The site on this target, a DUF1330 domain-containing protein from Pseudomonas, posed a problem of mixed chemistry. Its largely helical surface set leucine and aromatic side chains among acidic and basic ones, so a binder had to cover nonpolar groups while accommodating charges that are costly to remove from water. Single changes to a 124-residue nanobody were each compared with the reference, the best design up to that point. All structures and effects on binding were computed, not measured, and rested on how a model rated each interface.

Target sequence: MHLIEIFLPLNTNDGTPQPVELFRRVREQLAEQFGGVTAFTRNPAKGISLLEGNERSEDDIIVYEVMVEAVDRLWWQSYKRDLEERFHQEKILIRAAAVKIIS

Starting nanobody, the initial reference: EVQLVESGGGLVQPGGSLTLSCAASGFTFSTKFMAWYRQAPGKKRELVAGIMLNGSEFYMDSVKGRFTISRDNAKNSVYLQMNSLRAEDTAVYYCATTGPYSDSDDDDDTGALWGQGTLVTVSS

Structure prediction before any mutation:
């Protein structure tokens, strides 16, 4: 099992709120792609140190979570690029962690 | 054996059209995400368009409105209709699908299966 975390900014880089429609569409697309996958939102998250490098992001962040059996690298990299354009971001953080379900 | 074979590339004038095809074999085509990528000389391979299992499509802004991705599960094929071609569309175009899953952190190692590519040259 893998936990996928998708970090999306609430605001554009100039401080304008992102349209709520963008977030609704993300939830719909994830439901269509993964079927029966549960999306988790964490609100608010401060988006610092999630972007490794020379610059920190201070923006408020929504985090979507999905649980998947396996990580489709082509899909996630393609979807990441699509999100970067829709949210007007140079980089959107998507990370995957191997997890065990306690049953 | 899993294979992806692209075809349909060629030389075309600006404003022209081409249709690329990708024939797939050796896997269950209808259960796979399919994508077109391209690589111009001296540049990184970049996403052009993708088509999900349910037929939903997405496109990079640079091609939106000009290119159309489609799939035919009966023929195990994915297509890229390219209209209003520009010089900056000159590249080798690759069909891609998910190979064995990978947890590598190398951006160039997606775990994807790639075809050999088909060259599209847009020049007057």
């Amino acid at each position: 099992m893998h936990l996928i975390e998708i970090f999306l900014p609430l605001n554009t880089n100039d401080g304008t709120p992102q349209p709520v429609e963008l977030f609704r569409r993300v939830r719909e697309q994830l439901a269509e792609q993964f079927g029966g996958v549960t999306a988790f939102t964490r609100n608010p998250a401060k988006g610092i140190s999630l972007l490794e490098g020379n610059e920190r992001s201070e923006d408020d962040i929504i985090v979507y979570e999905v649980m998947v059996e396996a990580v489709d690298r082509l899909w996630w990299q393609s979807y990441k690029r699509d999100l970067e354009e829709r949210f007007h971001q140079e980089k959107i953080l998507i990370r995957a962690a191997a997890v065990k379900i306690i049953s | 054996e899993v294979q992806l074979v692209e075809s349909g590339g060629g030389l075309v004038q600006p404003g022209g059209s081409l249709t690329l095809s990708c024939a797939a074999s050796g896997f269950t085509f209808s259960t796979k995400f399919m994508a077109w990528y391209r690589q111009a000389p001296g540049k990184k391979r970049e996403l052009v368009a993708g088509i999900m299992l349910n037929g939903s499509e997405f496109y990079m802004d640079s091609v939106k409105g000009r290119f159309t991705i489609s799939r035919d599960n009966a023929k195990n094929s994915v297509y890229l209709q390219m209209n209003s071609l520009r010089a900056e569309d000159t590249a080798v175009y690759y069909c891609a699908t998910t190979g064995p899953y990978s947890d590598s952190d190398d951006d160039d190692d997606t775990g994807a299966l790639w075809g050999q590519g088909t060259l599209v040259t847009v020049s007057s």

Residues were numbered sequentially along each chain, not by an antibody scheme, and every change was made in the binder.

F58Y added a hydroxyl to a CDR2 phenylalanine that lay against target S78 and D82. Taken on its own, the change was predicted to disfavor binding strongly. The variant could not be placed reliably on the target. The site may have lacked either the room or a hydrogen-bonding partner for a polar group at the ring's tip.

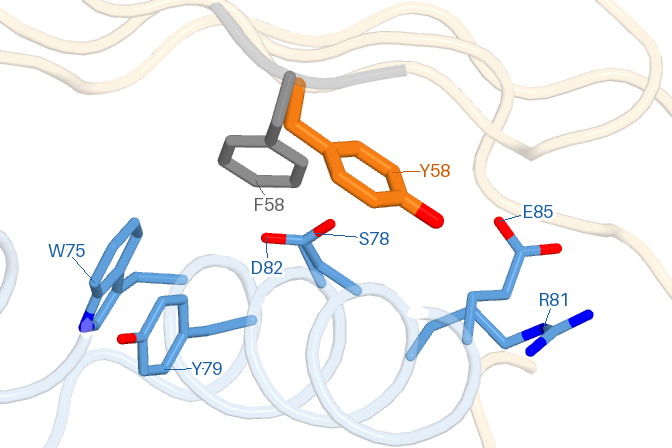
F58Y is overlaid on the reference pose, with the old side chain gray, the new one orange and target residues, including S78, Y79 and D82, blue. These views use one predicted model apiece and draw its polar contacts as dashes; a bond that most other predictions lack is treated as absent in the text.

T98K put lysine in place of a CDR3 threonine that touched target D72 and hydrogen-bonded to it. Per the model, recognition of the target was probably severely impaired. No dependable pose emerged. Although lysine can pair with aspartate, its length plausibly prevented it from replacing a close hydroxyl contact.

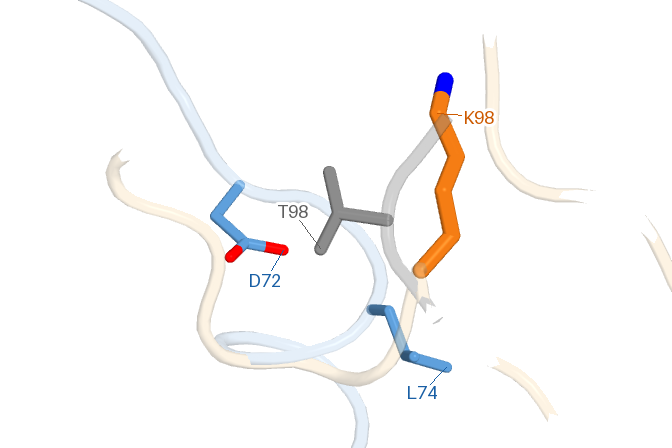
T98K is overlaid on the reference pose beside target D72 and L74.

Y101G removed a CDR3 ring that rested on target A70, V71 and D72. The model indicated essentially unaltered binding, and the change was not kept. Glycine made no persistent contact, and binder A112 lost its contact with target L74. The tyrosine's packing against this target loop apparently contributed little overall.

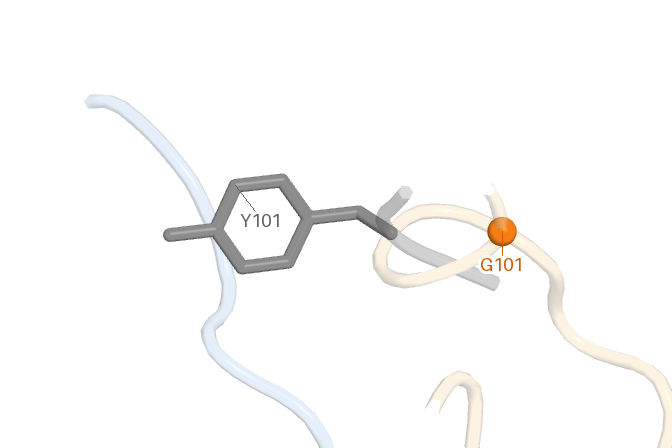
Y101G is shown with the old binder overlaid on the new pose and no target residue close enough to draw.

F33G stripped the side chain from a CDR1 residue that contacted target L74, W75 and S78. The predicted result was much poorer binding. The binding geometry was left uncertain. Glycine probably uncovered the nonpolar patch formed by the target's leucine and tryptophan, and may also have loosened CDR1.

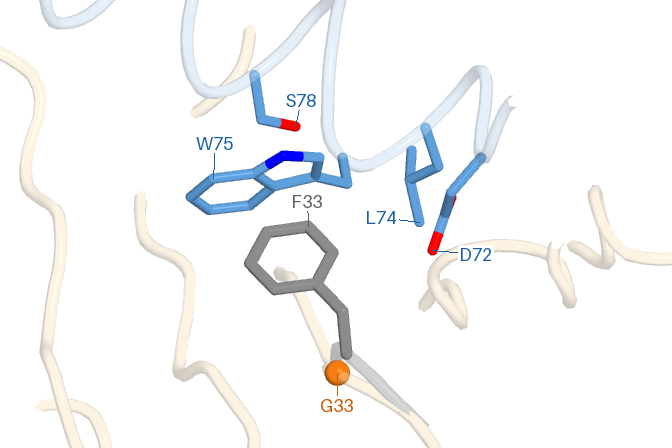
F33G is overlaid on the reference pose near target L74, W75 and S78.

F58Q exchanged the ring lying against target S78 and D82 for a flexible amide. In isolation, it appeared in the model to weigh heavily against binding. No reliable complex was obtained. Glutamine could in principle hydrogen-bond to either target residue, so the result suggested that a flat, nonpolar face mattered more here.

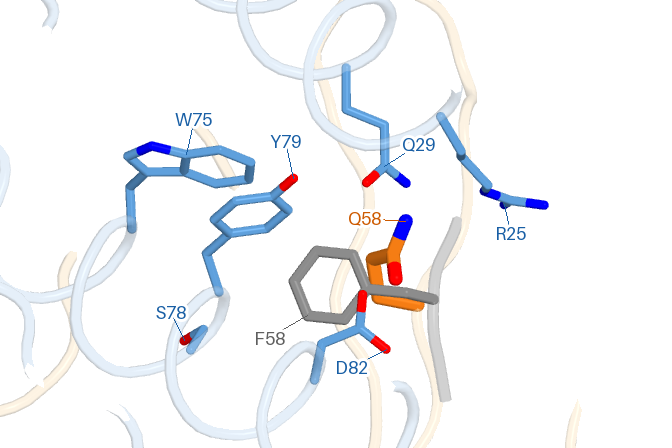
F58Q is overlaid on the reference pose among target W75, S78, Y79 and D82.

F58K replaced the same ring, next to target S78 and D82, with a positively charged chain. According to the model, recognition probably suffered greatly. The new contacts could not be assigned. Any attraction to target D82 seemed insufficient to offset the loss of aromatic packing.

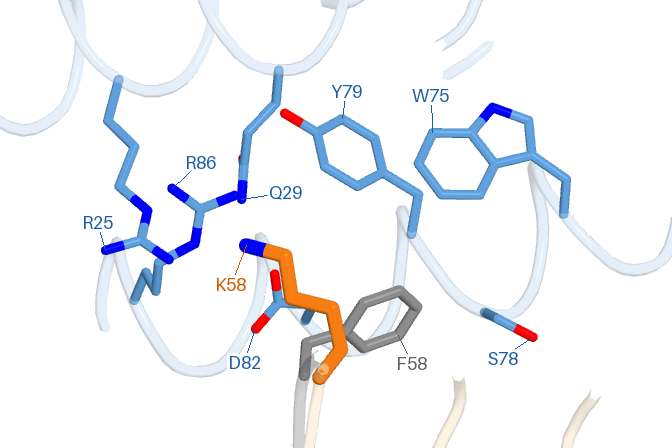
F58K is overlaid on the reference pose near target R25, S78, D82 and R86.

S56I introduced a branched hydrocarbon at a CDR2 serine that only grazed target E32. The calculation returned plainly impaired binding. It gave no trustworthy pose, but a bulkier, nonpolar group may have crowded the target carboxylate while offering it no hydrogen bond.

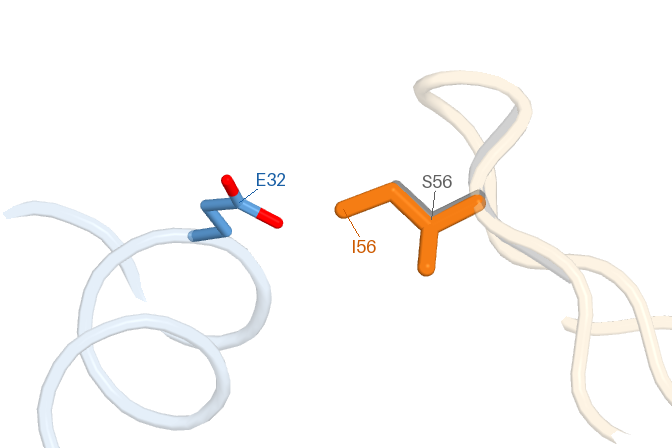
S56I is overlaid on the reference pose beside target E32.

S102T added a methyl group to a CDR3 serine in marginal contact with target R73. On balance, predicted binding was about the same, and the reference stood. Threonine likewise only brushed that arginine. A backbone hydrogen bond appeared between binder D109 and target R73, without evident benefit.

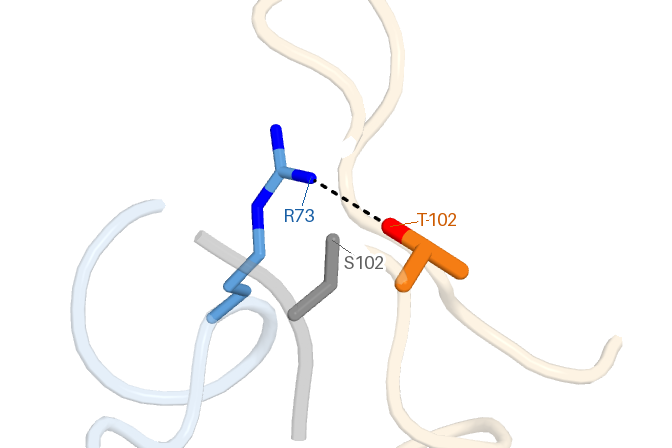
S102T is shown beside target R73.

D105E lengthened an acidic CDR3 side chain that had no lasting contact with the target. By itself, it appeared neutral for modelled binding and was not retained. Glutamate also stayed clear of the target, consistent with a position that faced solvent.

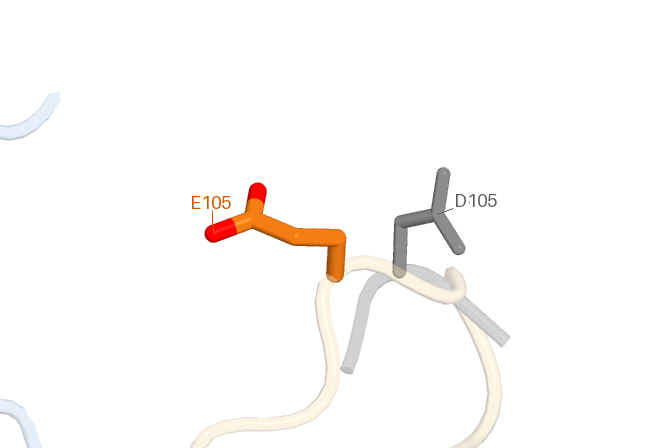
D105E is shown with the old binder overlaid on the new pose and no target residue within drawing range.

T98I substituted isoleucine for the threonine that packed against and hydrogen-bonded to target D72. The model suggested that recognition was greatly weakened. The complex could not be modelled with confidence. Isoleucine kept threonine's branching but, like lysine, was larger and lacked the hydroxyl, so crowding or the lost hydrogen bond could have explained both results.

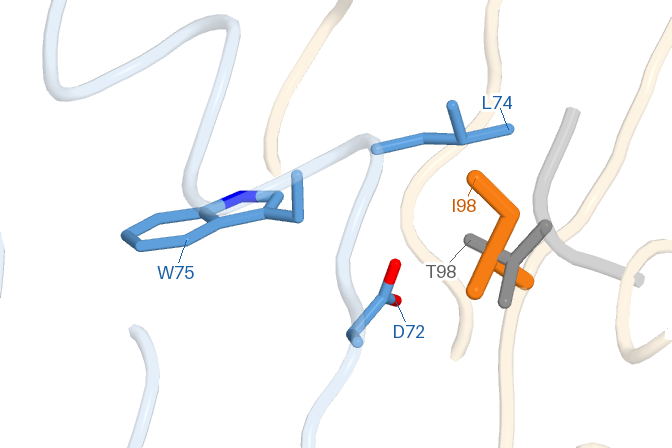
T98I is shown with target D72, L74 and W75.

A35Y placed a large aromatic side chain at a CDR1 alanine with no consistent target contact. The computed outcome was sharply impaired binding. No credible pose was available to explain it. The ring may have displaced nearby binder residues such as F33 and Y37, both of which met target L74 and S78.

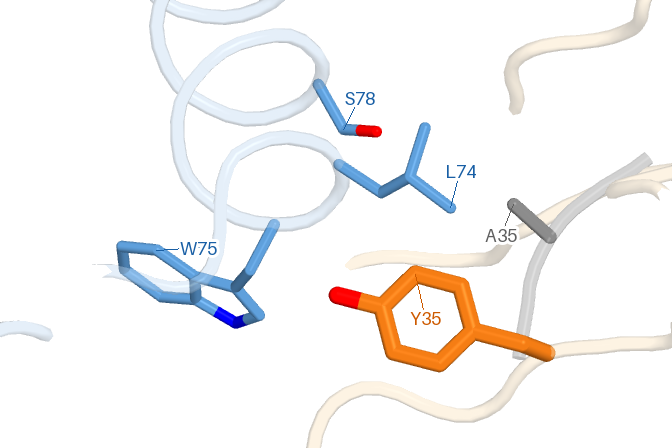
A35Y is shown with target L74, W75 and S78.

L53K put a lysine at a CDR2 leucine that scarcely reached target Q33. The net prediction was much better binding, and this variant became the reference. The binder shifted its pose, and both K53 and M52 packed against target E32. Backbone hydrogen bonds also formed between binder E57 and target R25, and between binder Y59 and target R86. A positive charge probably suited the neighborhood of the target glutamate better than leucine had, although no salt bridge was seen and the gain may have come from the wider rearrangement.

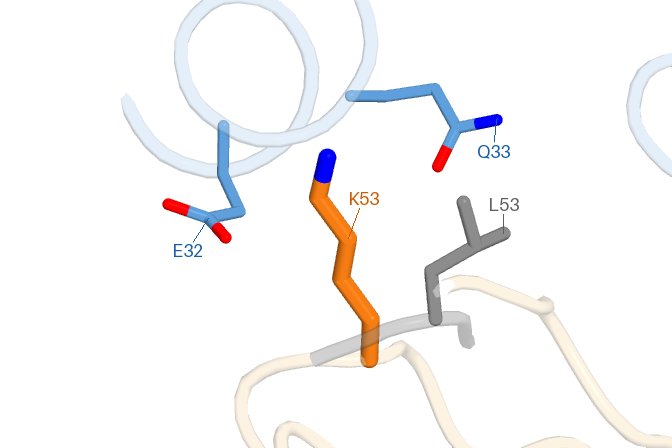
L53K is shown with target E32 and Q33.

F58D, made with K53 in place, substituted aspartate for a ring that now contacted target W75, S78 and D82. Considered alone, it was predicted to disfavor binding strongly. The variant had no well-defined placement. Aspartate probably sacrificed the ring's packing while bringing a like charge close to target D82.

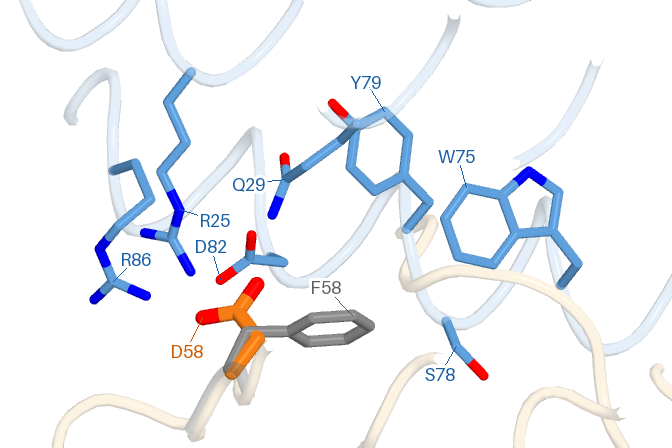
F58D is overlaid on the reference pose near target W75, S78, Y79 and D82.

N54G removed a CDR2 side chain that had hydrogen-bonded to target E32 in the starting design and simply leaned on it in the reference. Per the model, recognition was probably enhanced, and the change was carried forward with L53K as the new reference. Binder G54 and G55 both made backbone hydrogen bonds to target E32, binder S56 gained a hydrogen bond to it, and binder F58 gained contact with target Y79. Glycine permits backbone angles that most residues resist, which may have let the loop curl around the carboxylate.

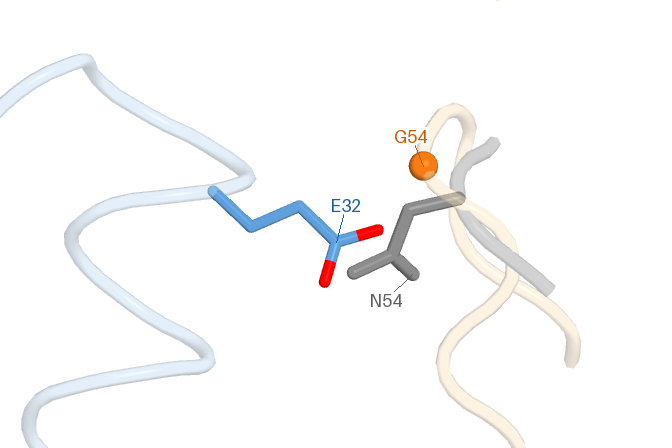
N54G is shown beside target E32.

S104A deleted the hydroxyl of a CDR3 serine that made no stable target contact. The model returned effectively unchanged binding, so the reference was retained. Alanine did not engage the target either. Binder F58 regained contact with target W75, with no apparent consequence.

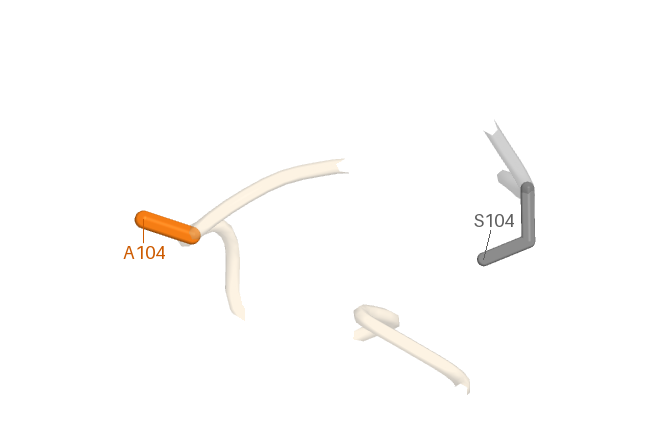
S104A is shown with the old binder overlaid on the new pose and no target residue near enough to appear.

A96V enlarged a CDR3 alanine that sat against target L74. Overall, binding was predicted to be largely unaffected, and the change was not adopted. Valine touched the same leucine, while binder W114 lost its contact with it. One nonpolar contact may simply have been traded for another.

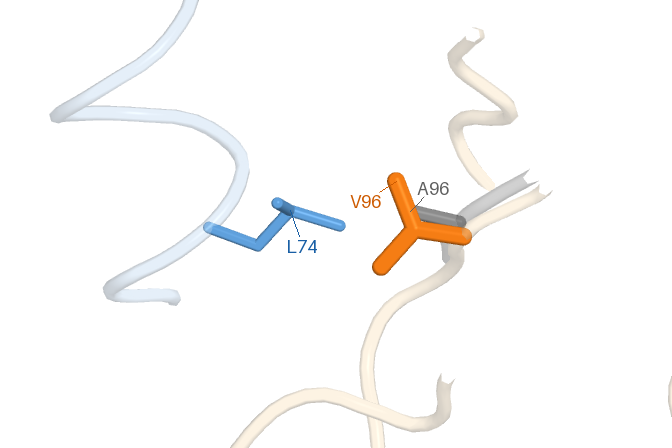
A96V is shown beside target L74.

F58D was also made in the reference carrying K53 and G54, where the ring met target S78, Y79 and D82. As a single change, it appeared highly unfavorable for computed binding. Again no reliable pose resulted, suggesting that the added hydrogen bonds to target E32 could not make up for exchanging this ring for a charge.

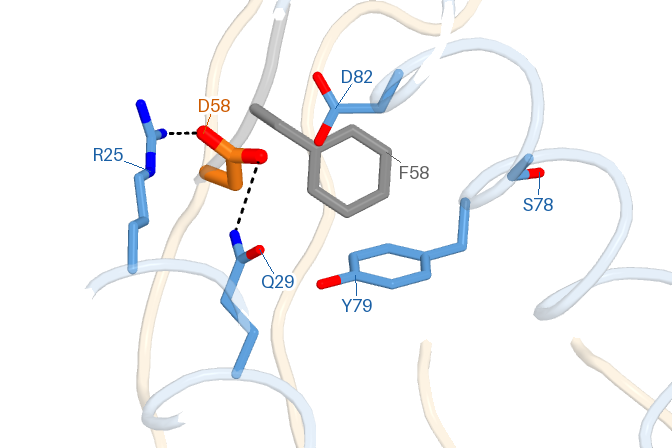
F58D is shown with target R25, Q29, S78, Y79 and D82.

The highest-ranked design of the series combined L53K and N54G. Its predicted binding was far better than that of the starting nanobody, although its interface was modelled with only moderate confidence.

Final sequence: EVQLVESGGGLVQPGGSLTLSCAASGFTFSTKFMAWYRQAPGKKRELVAGIMKGGSEFYMDSVKGRFTISRDNAKNSVYLQMNSLRAEDTAVYYCATTGPYSDSDDDDDTGALWGQGTLVTVSS

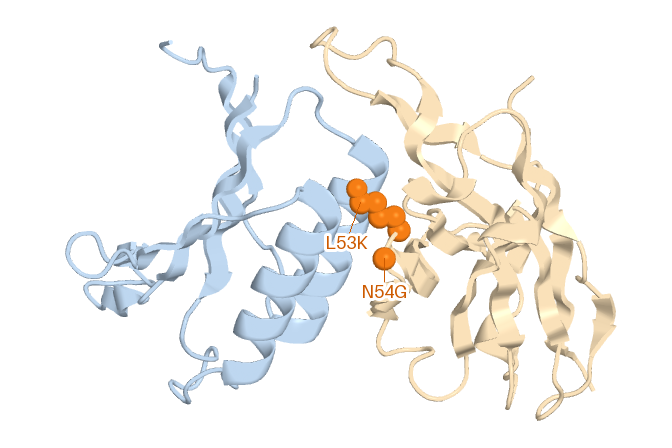
The whole final complex is shown with the target pale blue, the binder pale orange and the changes L53K and N54G marked as orange spheres.

Taken together, the predictions favored a binder that covered the target helix bearing L74, W75, S78 and D82 with phenylalanines at positions 33 and 58, and that offered target D72 a small hydroxyl-bearing side chain, threonine, at 98. Binder framework residues Y37, L47, M60, D61 and W114 extended this surface, and CDR3 residues D108 to T110 met the target around V71 and R73, but none of these was varied. Near target E32, the model preferred lysine at binder position 53, glycine at 54 and serine at 56. In the final complex, residues 54 to 56 of that loop hydrogen-bonded to the glutamate, while K53 kept no steady contact and may have acted indirectly.

The predictions argued against polar or charged replacements at binder position 58, even tyrosine, against removing the ring at 33, and against the bulkier side chains tried at 35, 56 and 98. The changes at 96, 101, 102, 104 and 105 were tolerated but offered no expected gain in binding.